# Fitting an antibody to a FeMo cofactor biosynthesis domain

The starting design is an antibody Fv that sits against a helix and the C-terminal stretch of its target, a dinitrogenase iron-molybdenum cofactor biosynthesis domain-containing protein from Desulfurobacteriaceae. Nothing here has been assayed: structures and binding effects alike are computed predictions.

Target sequence: MIIAIPTDIPGEKLLTTFGTSPAFLKINTETGEKEIIRNIYACGGCSSGCTEGKNTADLLYENGVEGLLTKEIAESPFIKLLMKKITVYRIPPEVNTIEEAVELFIKGKIKISYSHF

Starting design: VH: EVQLVQSGAEVKKPGASVKVSCKASGYGFSYIPIHWVRQAPGQGLEWIGGIIPVLGETKYRQKFQGRVTMTADTSTSTVYMELSSLRSEDTAVYYCARILTGKNPVDIQYGFHVWGQGTLVTVSS VL: DVQVTQSPSSLSASVGDRVTITCRSSQSPLYSNGNNYLSWYLHKPGKAPQLLIYEISNRASGVPDRFSGSGSGTDFTLTISSLQPEDFATYYCMQSSNGRSTFGQGTKVEIK

Here is the predicted structure of the unmutated complex.
């Protein structure tokens, strides 16, 4: 599964919010491959991407991301991820590192946060 | 505060259709499913179906498939349930219901926390 | 179709009694995220249903602590630790699976 996690430019810190993060750590959970994606829409979707109708959700979609791990997300980007079928997983507030978040995800211990009947 | 307000009572003849509205206020309308539940006289609660407004995605109980249509108007925060080919056994109180979310969309509480006041639909010859 | 069966269909009890209602589902309400979408409702004539318990054991806001939920797999229980006069009602469990929800047939609780 291809997942993304909000991080700083070096890809070392777990950041709290989605739209304003300077980067995302892209991880293939089956191969362990990692890649840093710079967030060109870091104003929460209100930069040049907003004027073009694109935001951070489009960035993740264009990079083949299937799941987002985050602590927080604004309503507008959440709706756009929902429409692109990118699953959002809630990182528990007590988790403070990317490594912890990924471990919980692989163990199936992170709740899915999306519309459900 | 999340609220659901339904349209008024309806009286219909067999073979007609009815369209009940449910106007929502509060967080999450566009991405939170709105469900419909009915209770006929002397009967239990019966789930009919639901809709995710921004997607227009619907799920219906099999027995209503082909007779029920649910739609949403996100500009007015309103969901509609239309039931066609009405029969006397469709006489019931119809409720809309939804789950809760907070300002942070990842904080979802499942379960029908919020219910409309109900709409009586009477089908009689 | 998912079958949801409550037991008993009705009961009579005195104020102060411990009441237990069971719910059995033909399919597990377990979702891929590890959560069980199983909830309990109170319904009185002329009023909208009221959520008591969601996700097996979480009490909804404003629900007294005498109400509790438990269970796993396909077998679930609502417990009222000390029945009060206002608890005269019909109780329903509801399970969800495959995007569809199913109510149990209901349990009518009569107080004498």

Numbering runs sequentially along each chain. Antibody residues are labelled heavy or light, and all others belong to the target.

Heavy Tyr31, Val54 and Leu55 line the target helix from Glu75 to Met83. In CDR-H3, heavy Asn104 and Pro105 hold the loop leading into that helix, and heavy Asp107 pairs with Arg90. Several heavy-chain residues surround the target's terminal Phe117, while CDR-L1 meets Lys111, Ile112 and His116. Each variant is made from the best design so far, called the parent.

## Arg90 and the loop before the helix

The variant with heavy G50F and heavy D107A is predicted to bind less tightly than the parent. Alanine cannot keep the salt bridge to Arg90. The new phenylalanine only grazes His116, and Phe117 trades heavy Ile52 and Lys59 for other partners. The lost charge pair, the rearranged tail or both could be responsible.

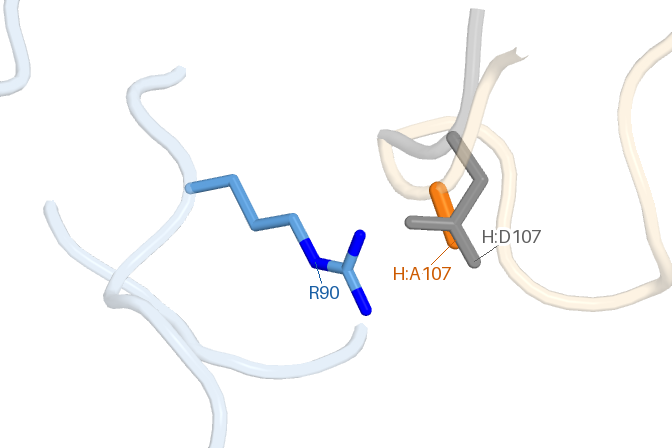
Heavy D107A beside target Arg90, with the old side chain gray, the new one orange and the target blue. The close-ups each come from a single predicted structure, whose polar contacts are dashed; some don't hold up in repeat predictions, and the text doesn't count them.

Once heavy N104H and light N35Q are made, the antibody is expected to grip more loosely than the parent. Heavy Asn104 hydrogen-bonds to the backbone of Lys71 and Ile73 and rests on Glu72, whereas the bulkier histidine merely brushes Ile73. Light Gln35 keeps the contact with Lys111, so suspicion falls on the histidine.

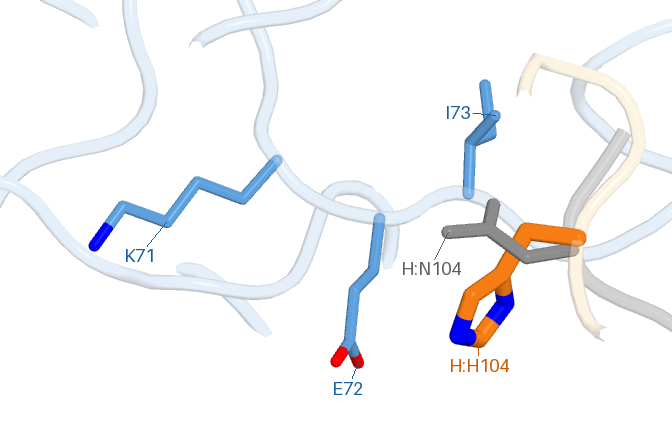
Heavy N104H with target Lys71, Glu72 and Ile73.

## The helix around Glu75

Following heavy Y31H and heavy E57L, the complex shows impaired predicted binding. In the parent, the tyrosine covers Glu75, Phe78 and Ile79, and the glutamate lies against Phe117. The variant cannot be placed reliably on the target, so there are no new contacts to explain the result.

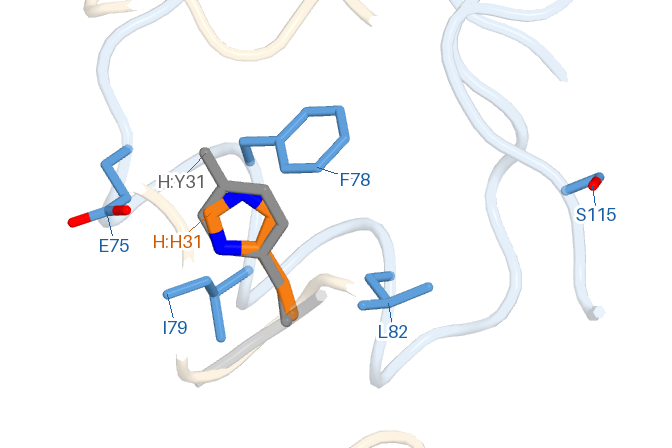
Heavy Y31H with target Glu75, Phe78 and Ile79.

The heavy S30R and light N33S variant should, by prediction, bind about as well as the parent. Heavy Ser30 hardly reaches Ile79, while arginine leans on it and forms a salt bridge with Glu75. Light Ser33 touches Ile112 as the asparagine does. Surface salt bridges often barely repay the cost of shedding water, which may apply here. The parent stays.

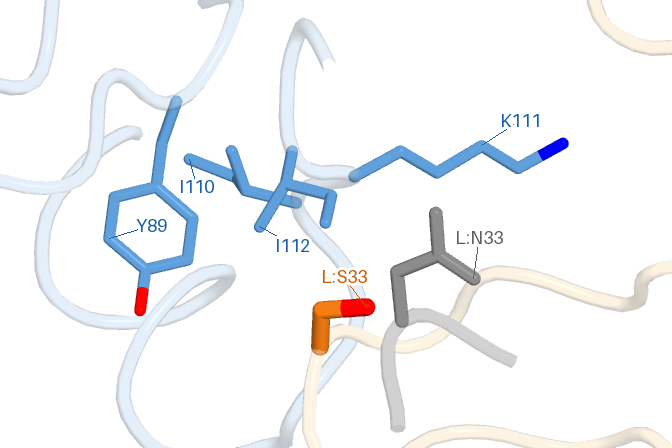
Light N33S with target Tyr89, Ile110, Lys111 and Ile112.

## Where CDR-H3 meets Ile73

With heavy H35F and heavy P105Y in place, the modelled grip is looser than the parent's. Phenylalanine preserves the histidine's contact with Phe117. Tyrosine keeps the proline's contacts with Ala74, Glu75 and Phe78 but loses Ile73, and neighbouring heavy Asn104 lets go of Glu72 and the Ile73 backbone. Proline's compact, rigid ring may help position the loop.

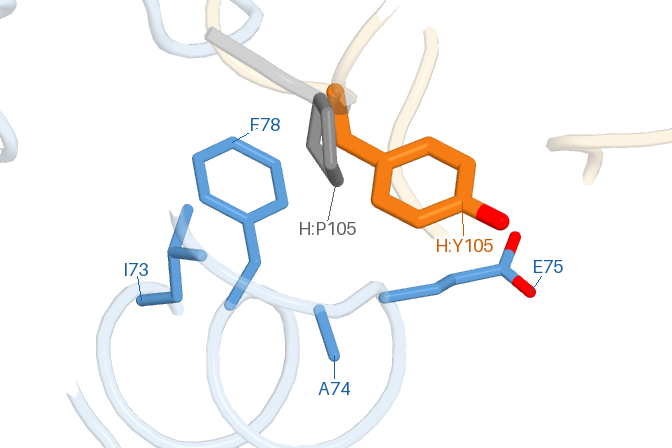
Heavy P105Y with target Ile73, Ala74, Glu75 and Phe78.

Following heavy N104S and light N35Q, predicted binding is essentially unchanged, and the parent is retained. Serine keeps the hydrogen bond to the Ile73 backbone while giving up Lys71 and Glu72, and light Gln35 drifts off Lys111. The earlier heavy N104H variant carries the same light mutation, so serine evidently suits this position better than histidine, perhaps because it still bonds to Ile73.

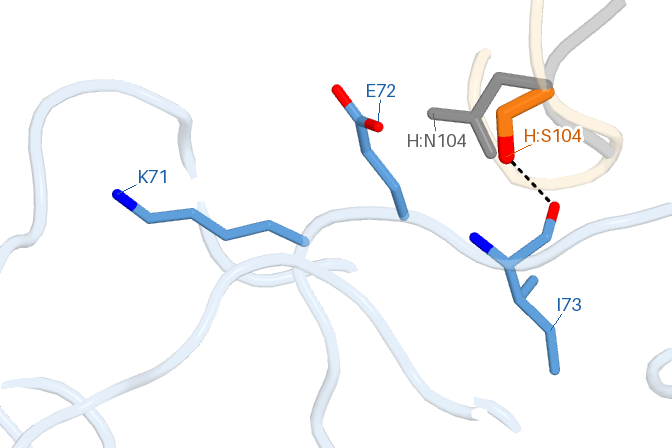
Heavy N104S with target Lys71, Glu72 and Ile73.

The variant combining heavy G50I and heavy P105H is expected to bind less tightly than the parent. Isoleucine makes fuller contact with Phe117 than glycine does. Heavy His105 gains a backbone hydrogen bond to Ser113 but leaves Phe78, and heavy Asn104 again loses its bond to Ile73. That loss accompanies both proline replacements, although neither is tested alone.

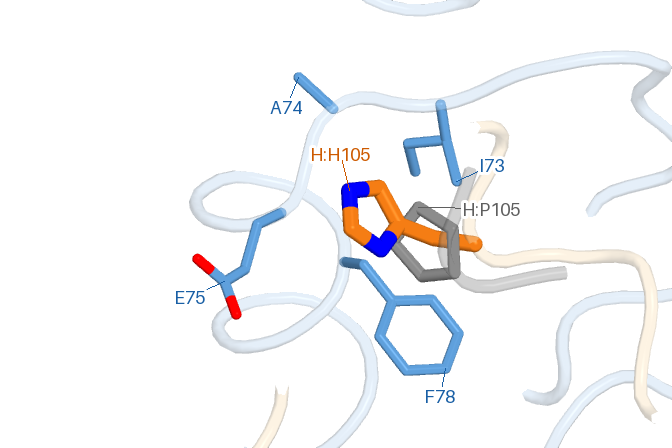
Heavy P105H with target Ile73, Ala74, Glu75 and Phe78.

## Along the helix and across to CDR-L1

Once heavy V54I and heavy I108T are made, the computed grip is about as tight as the parent's. Heavy Ile54 exchanges valine's packing against Ile79 for glancing contacts along the helix. Threonine shifts from Tyr114 to Ser113, bonding to its backbone, while heavy Tyr110 adds backbone bonds nearby. The extra hydrogen bonds bring no clear net gain, and neither mutation is kept.

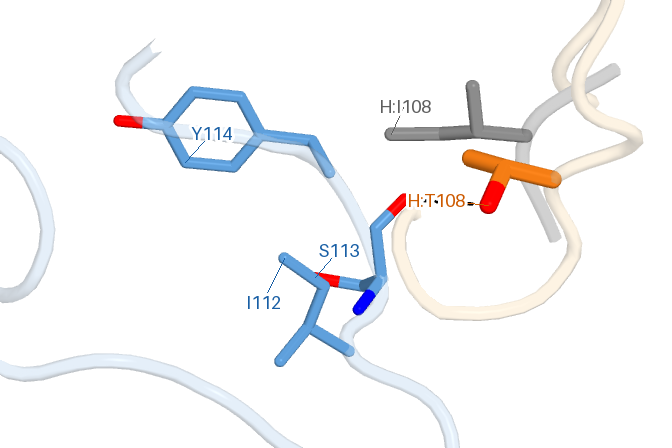
Heavy I108T with target Ile112, Ser113 and Tyr114.

Following heavy V54P and light G99M, modelled binding is impaired. The parent's valine rests on Ile79 and its glycine skims Phe117, but the variant has no dependable pose to compare. Adding proline and removing glycine both restrict the backbone, so altered loop shapes are one possible cause.

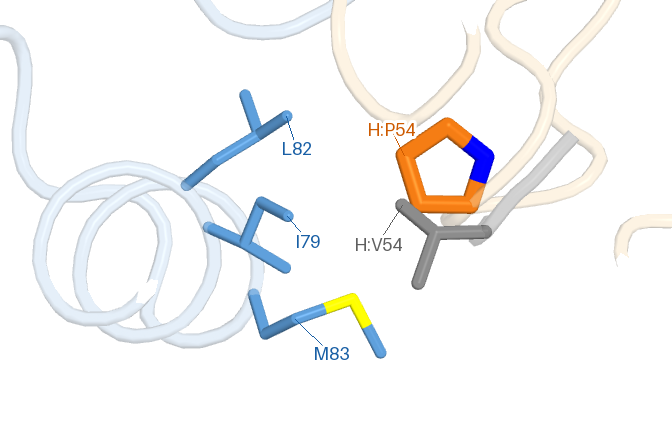
Heavy V54P with target Ile79, Leu82 and Met83.

The heavy V54I and light N33F variant is predicted to bind more tightly than the parent. Where light Asn33 meets only Ile112, phenylalanine also reaches Tyr89 and Phe105, a hydrophobic patch well suited to an aromatic ring. Heavy position 54 moves from Ile79 to Met83. Since heavy V54I also appears in a neutral variant, the ring is the likelier contributor, though it is not isolated. Both mutations pass into the new parent.

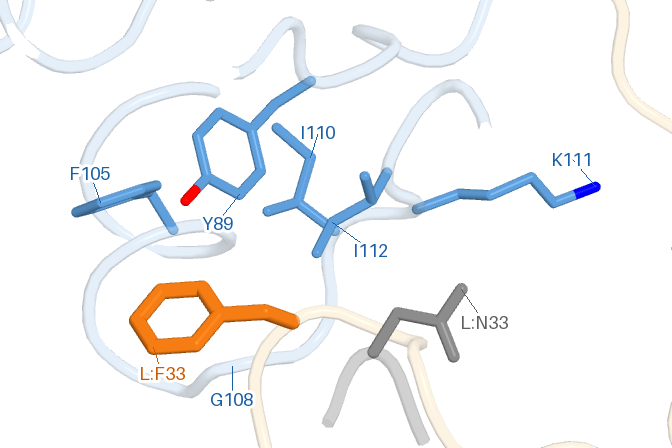
Light N33F with target Tyr89, Phe105 and Ile112.

With heavy I99V and light G34V added, the antibody is expected to hold on about as tightly as its new parent. Heavy position 99 has no lasting target contact before or after, and light Val34 loses only the glycine's faint touch on Gly108 and Ile110. Little changes at the interface, and the parent stands.

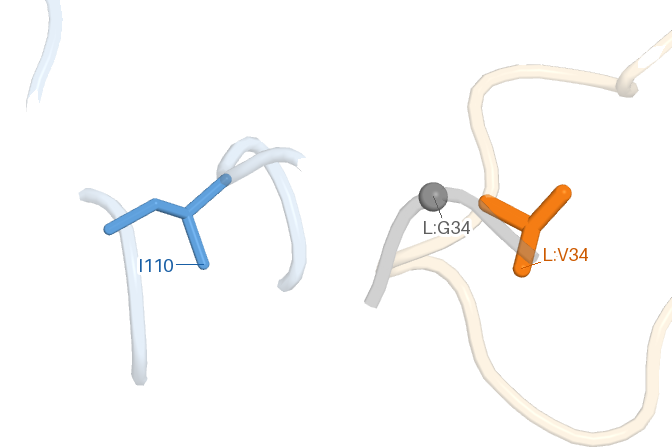
Light G34V near target Ile110.

## Between the helix and the C-terminal tail

Following heavy Y31D and heavy H35F, the complex shows weaker predicted binding. Aspartate gives up the tyrosine's packing against Glu75 and Phe78 and brings a negative charge close to Glu75, which probably repels it. Heavy Phe35 only grazes Phe117, where this parent's histidine has no stable contact. Light Phe33 also slips off Ile112.

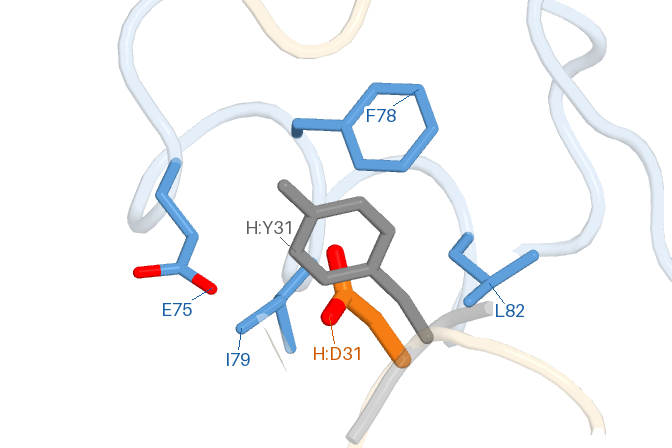
Heavy Y31D with target Glu75, Phe78 and Ile79.

The heavy I52L and heavy I108Q variant is expected to bind more tightly than the parent. Glutamine keeps the isoleucine's backbone bond to Lys111 and its packing against Tyr114, and adds hydrogen bonds to Ser113, Ser115 and the Tyr114 backbone. Its amide seems a good match for this polar stretch. Heavy Leu52 stays on Phe117 and swaps His116 for Leu82, while the heavy Tyr31 backbone regains a bond to Ser115. The credit cannot be divided, and both mutations are carried forward.

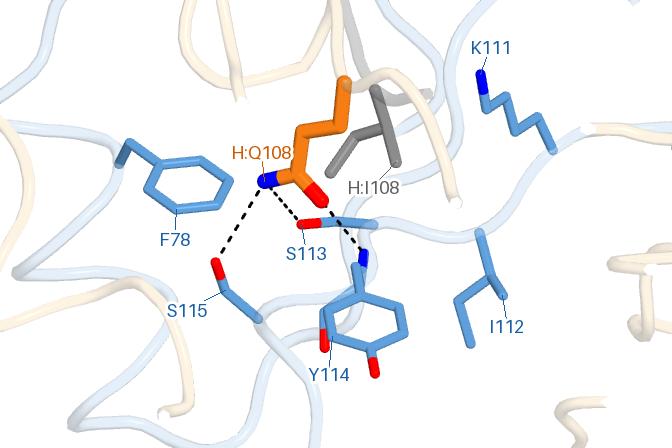
Heavy I108Q with target Lys111, Ser113, Tyr114 and Ser115.

Once heavy L52R and light G34T are made, the predicted grip loosens relative to this parent. Arginine keeps Phe117 but abandons Leu82 for Tyr114 and the Ser115 backbone, and heavy Tyr31 loses its hydrogen bonds to Glu75 and Ser115. The long, charged side chain may be displacing useful interactions. Light Thr34 loses only a marginal contact with Gly108.

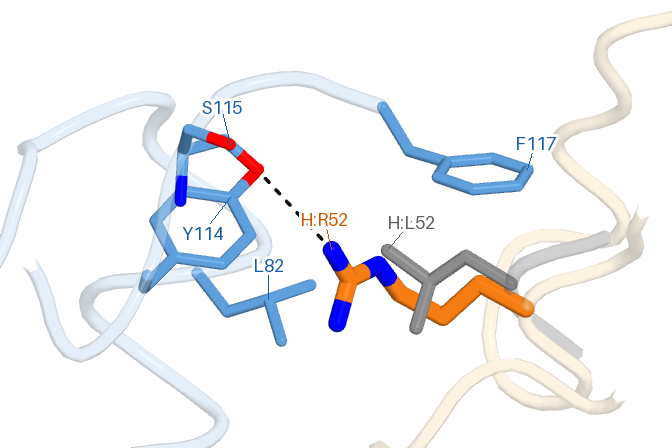
Heavy L52R with target Leu82, Tyr114, Ser115 and Phe117.

Following heavy Y31L and light G99W, computed binding is severely impaired. Leucine still touches Glu75 and Ile79, but the Phe78 contact and the hydrogen bonds to Glu75 and Ser115 disappear. Tryptophan presses against His116 and Phe117, where glycine is barely involved, and heavy Lys59, Pro105 and Gln108 each lose a contact. Both the missing tyrosine and crowding at the tail may contribute.

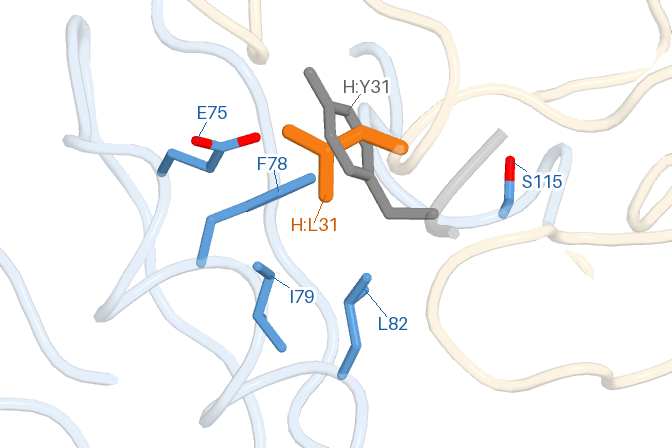
Heavy Y31L with target Glu75, Phe78, Ile79 and Ser115.

## The whole interface

The best design carries heavy I52L, V54I and I108Q together with light N33F. It is predicted to bind far better than the starting design, with moderate confidence in the modelled interface.

Final sequence: VH: EVQLVQSGAEVKKPGASVKVSCKASGYGFSYIPIHWVRQAPGQGLEWIGGILPILGETKYRQKFQGRVTMTADTSTSTVYMELSSLRSEDTAVYYCARILTGKNPVDQQYGFHVWGQGTLVTVSS VL: DVQVTQSPSSLSASVGDRVTITCRSSQSPLYSFGNNYLSWYLHKPGKAPQLLIYEISNRASGVPDRFSGSGSGTDFTLTISSLQPEDFATYYCMQSSNGRSTFGQGTKVEIK

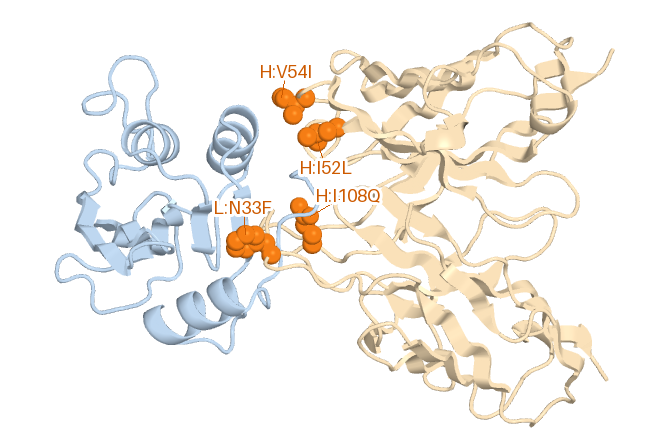
The final complex, with the target pale blue, the antibody pale orange and the side chains that differ from the start as orange spheres.

Along the target helix, the predictions favor tyrosine at heavy 31, which both covers Phe78 and bonds to Glu75, and aliphatic side chains at heavy 52, 54 and 55 against Leu82 and Met83. In CDR-H3, they favor a small hydrogen-bonding residue at heavy 104 for the Ile73 backbone, proline at heavy 105, aspartate at heavy 107 opposite Arg90, and glutamine at heavy 108 for Ser113 through Ser115. An aromatic ring at light 33 suits Tyr89 and Phe105. Because the mutations come in pairs, most of these preferences are inferences.

The predictions argue against a negative charge beside Glu75, bulky rings at heavy 104 or 105, arginine at heavy 52, proline at heavy 54, and large replacements for heavy Gly50 or light Gly99 near Phe117. They favor new contacts that leave the existing hold on the helix and its preceding loop largely intact.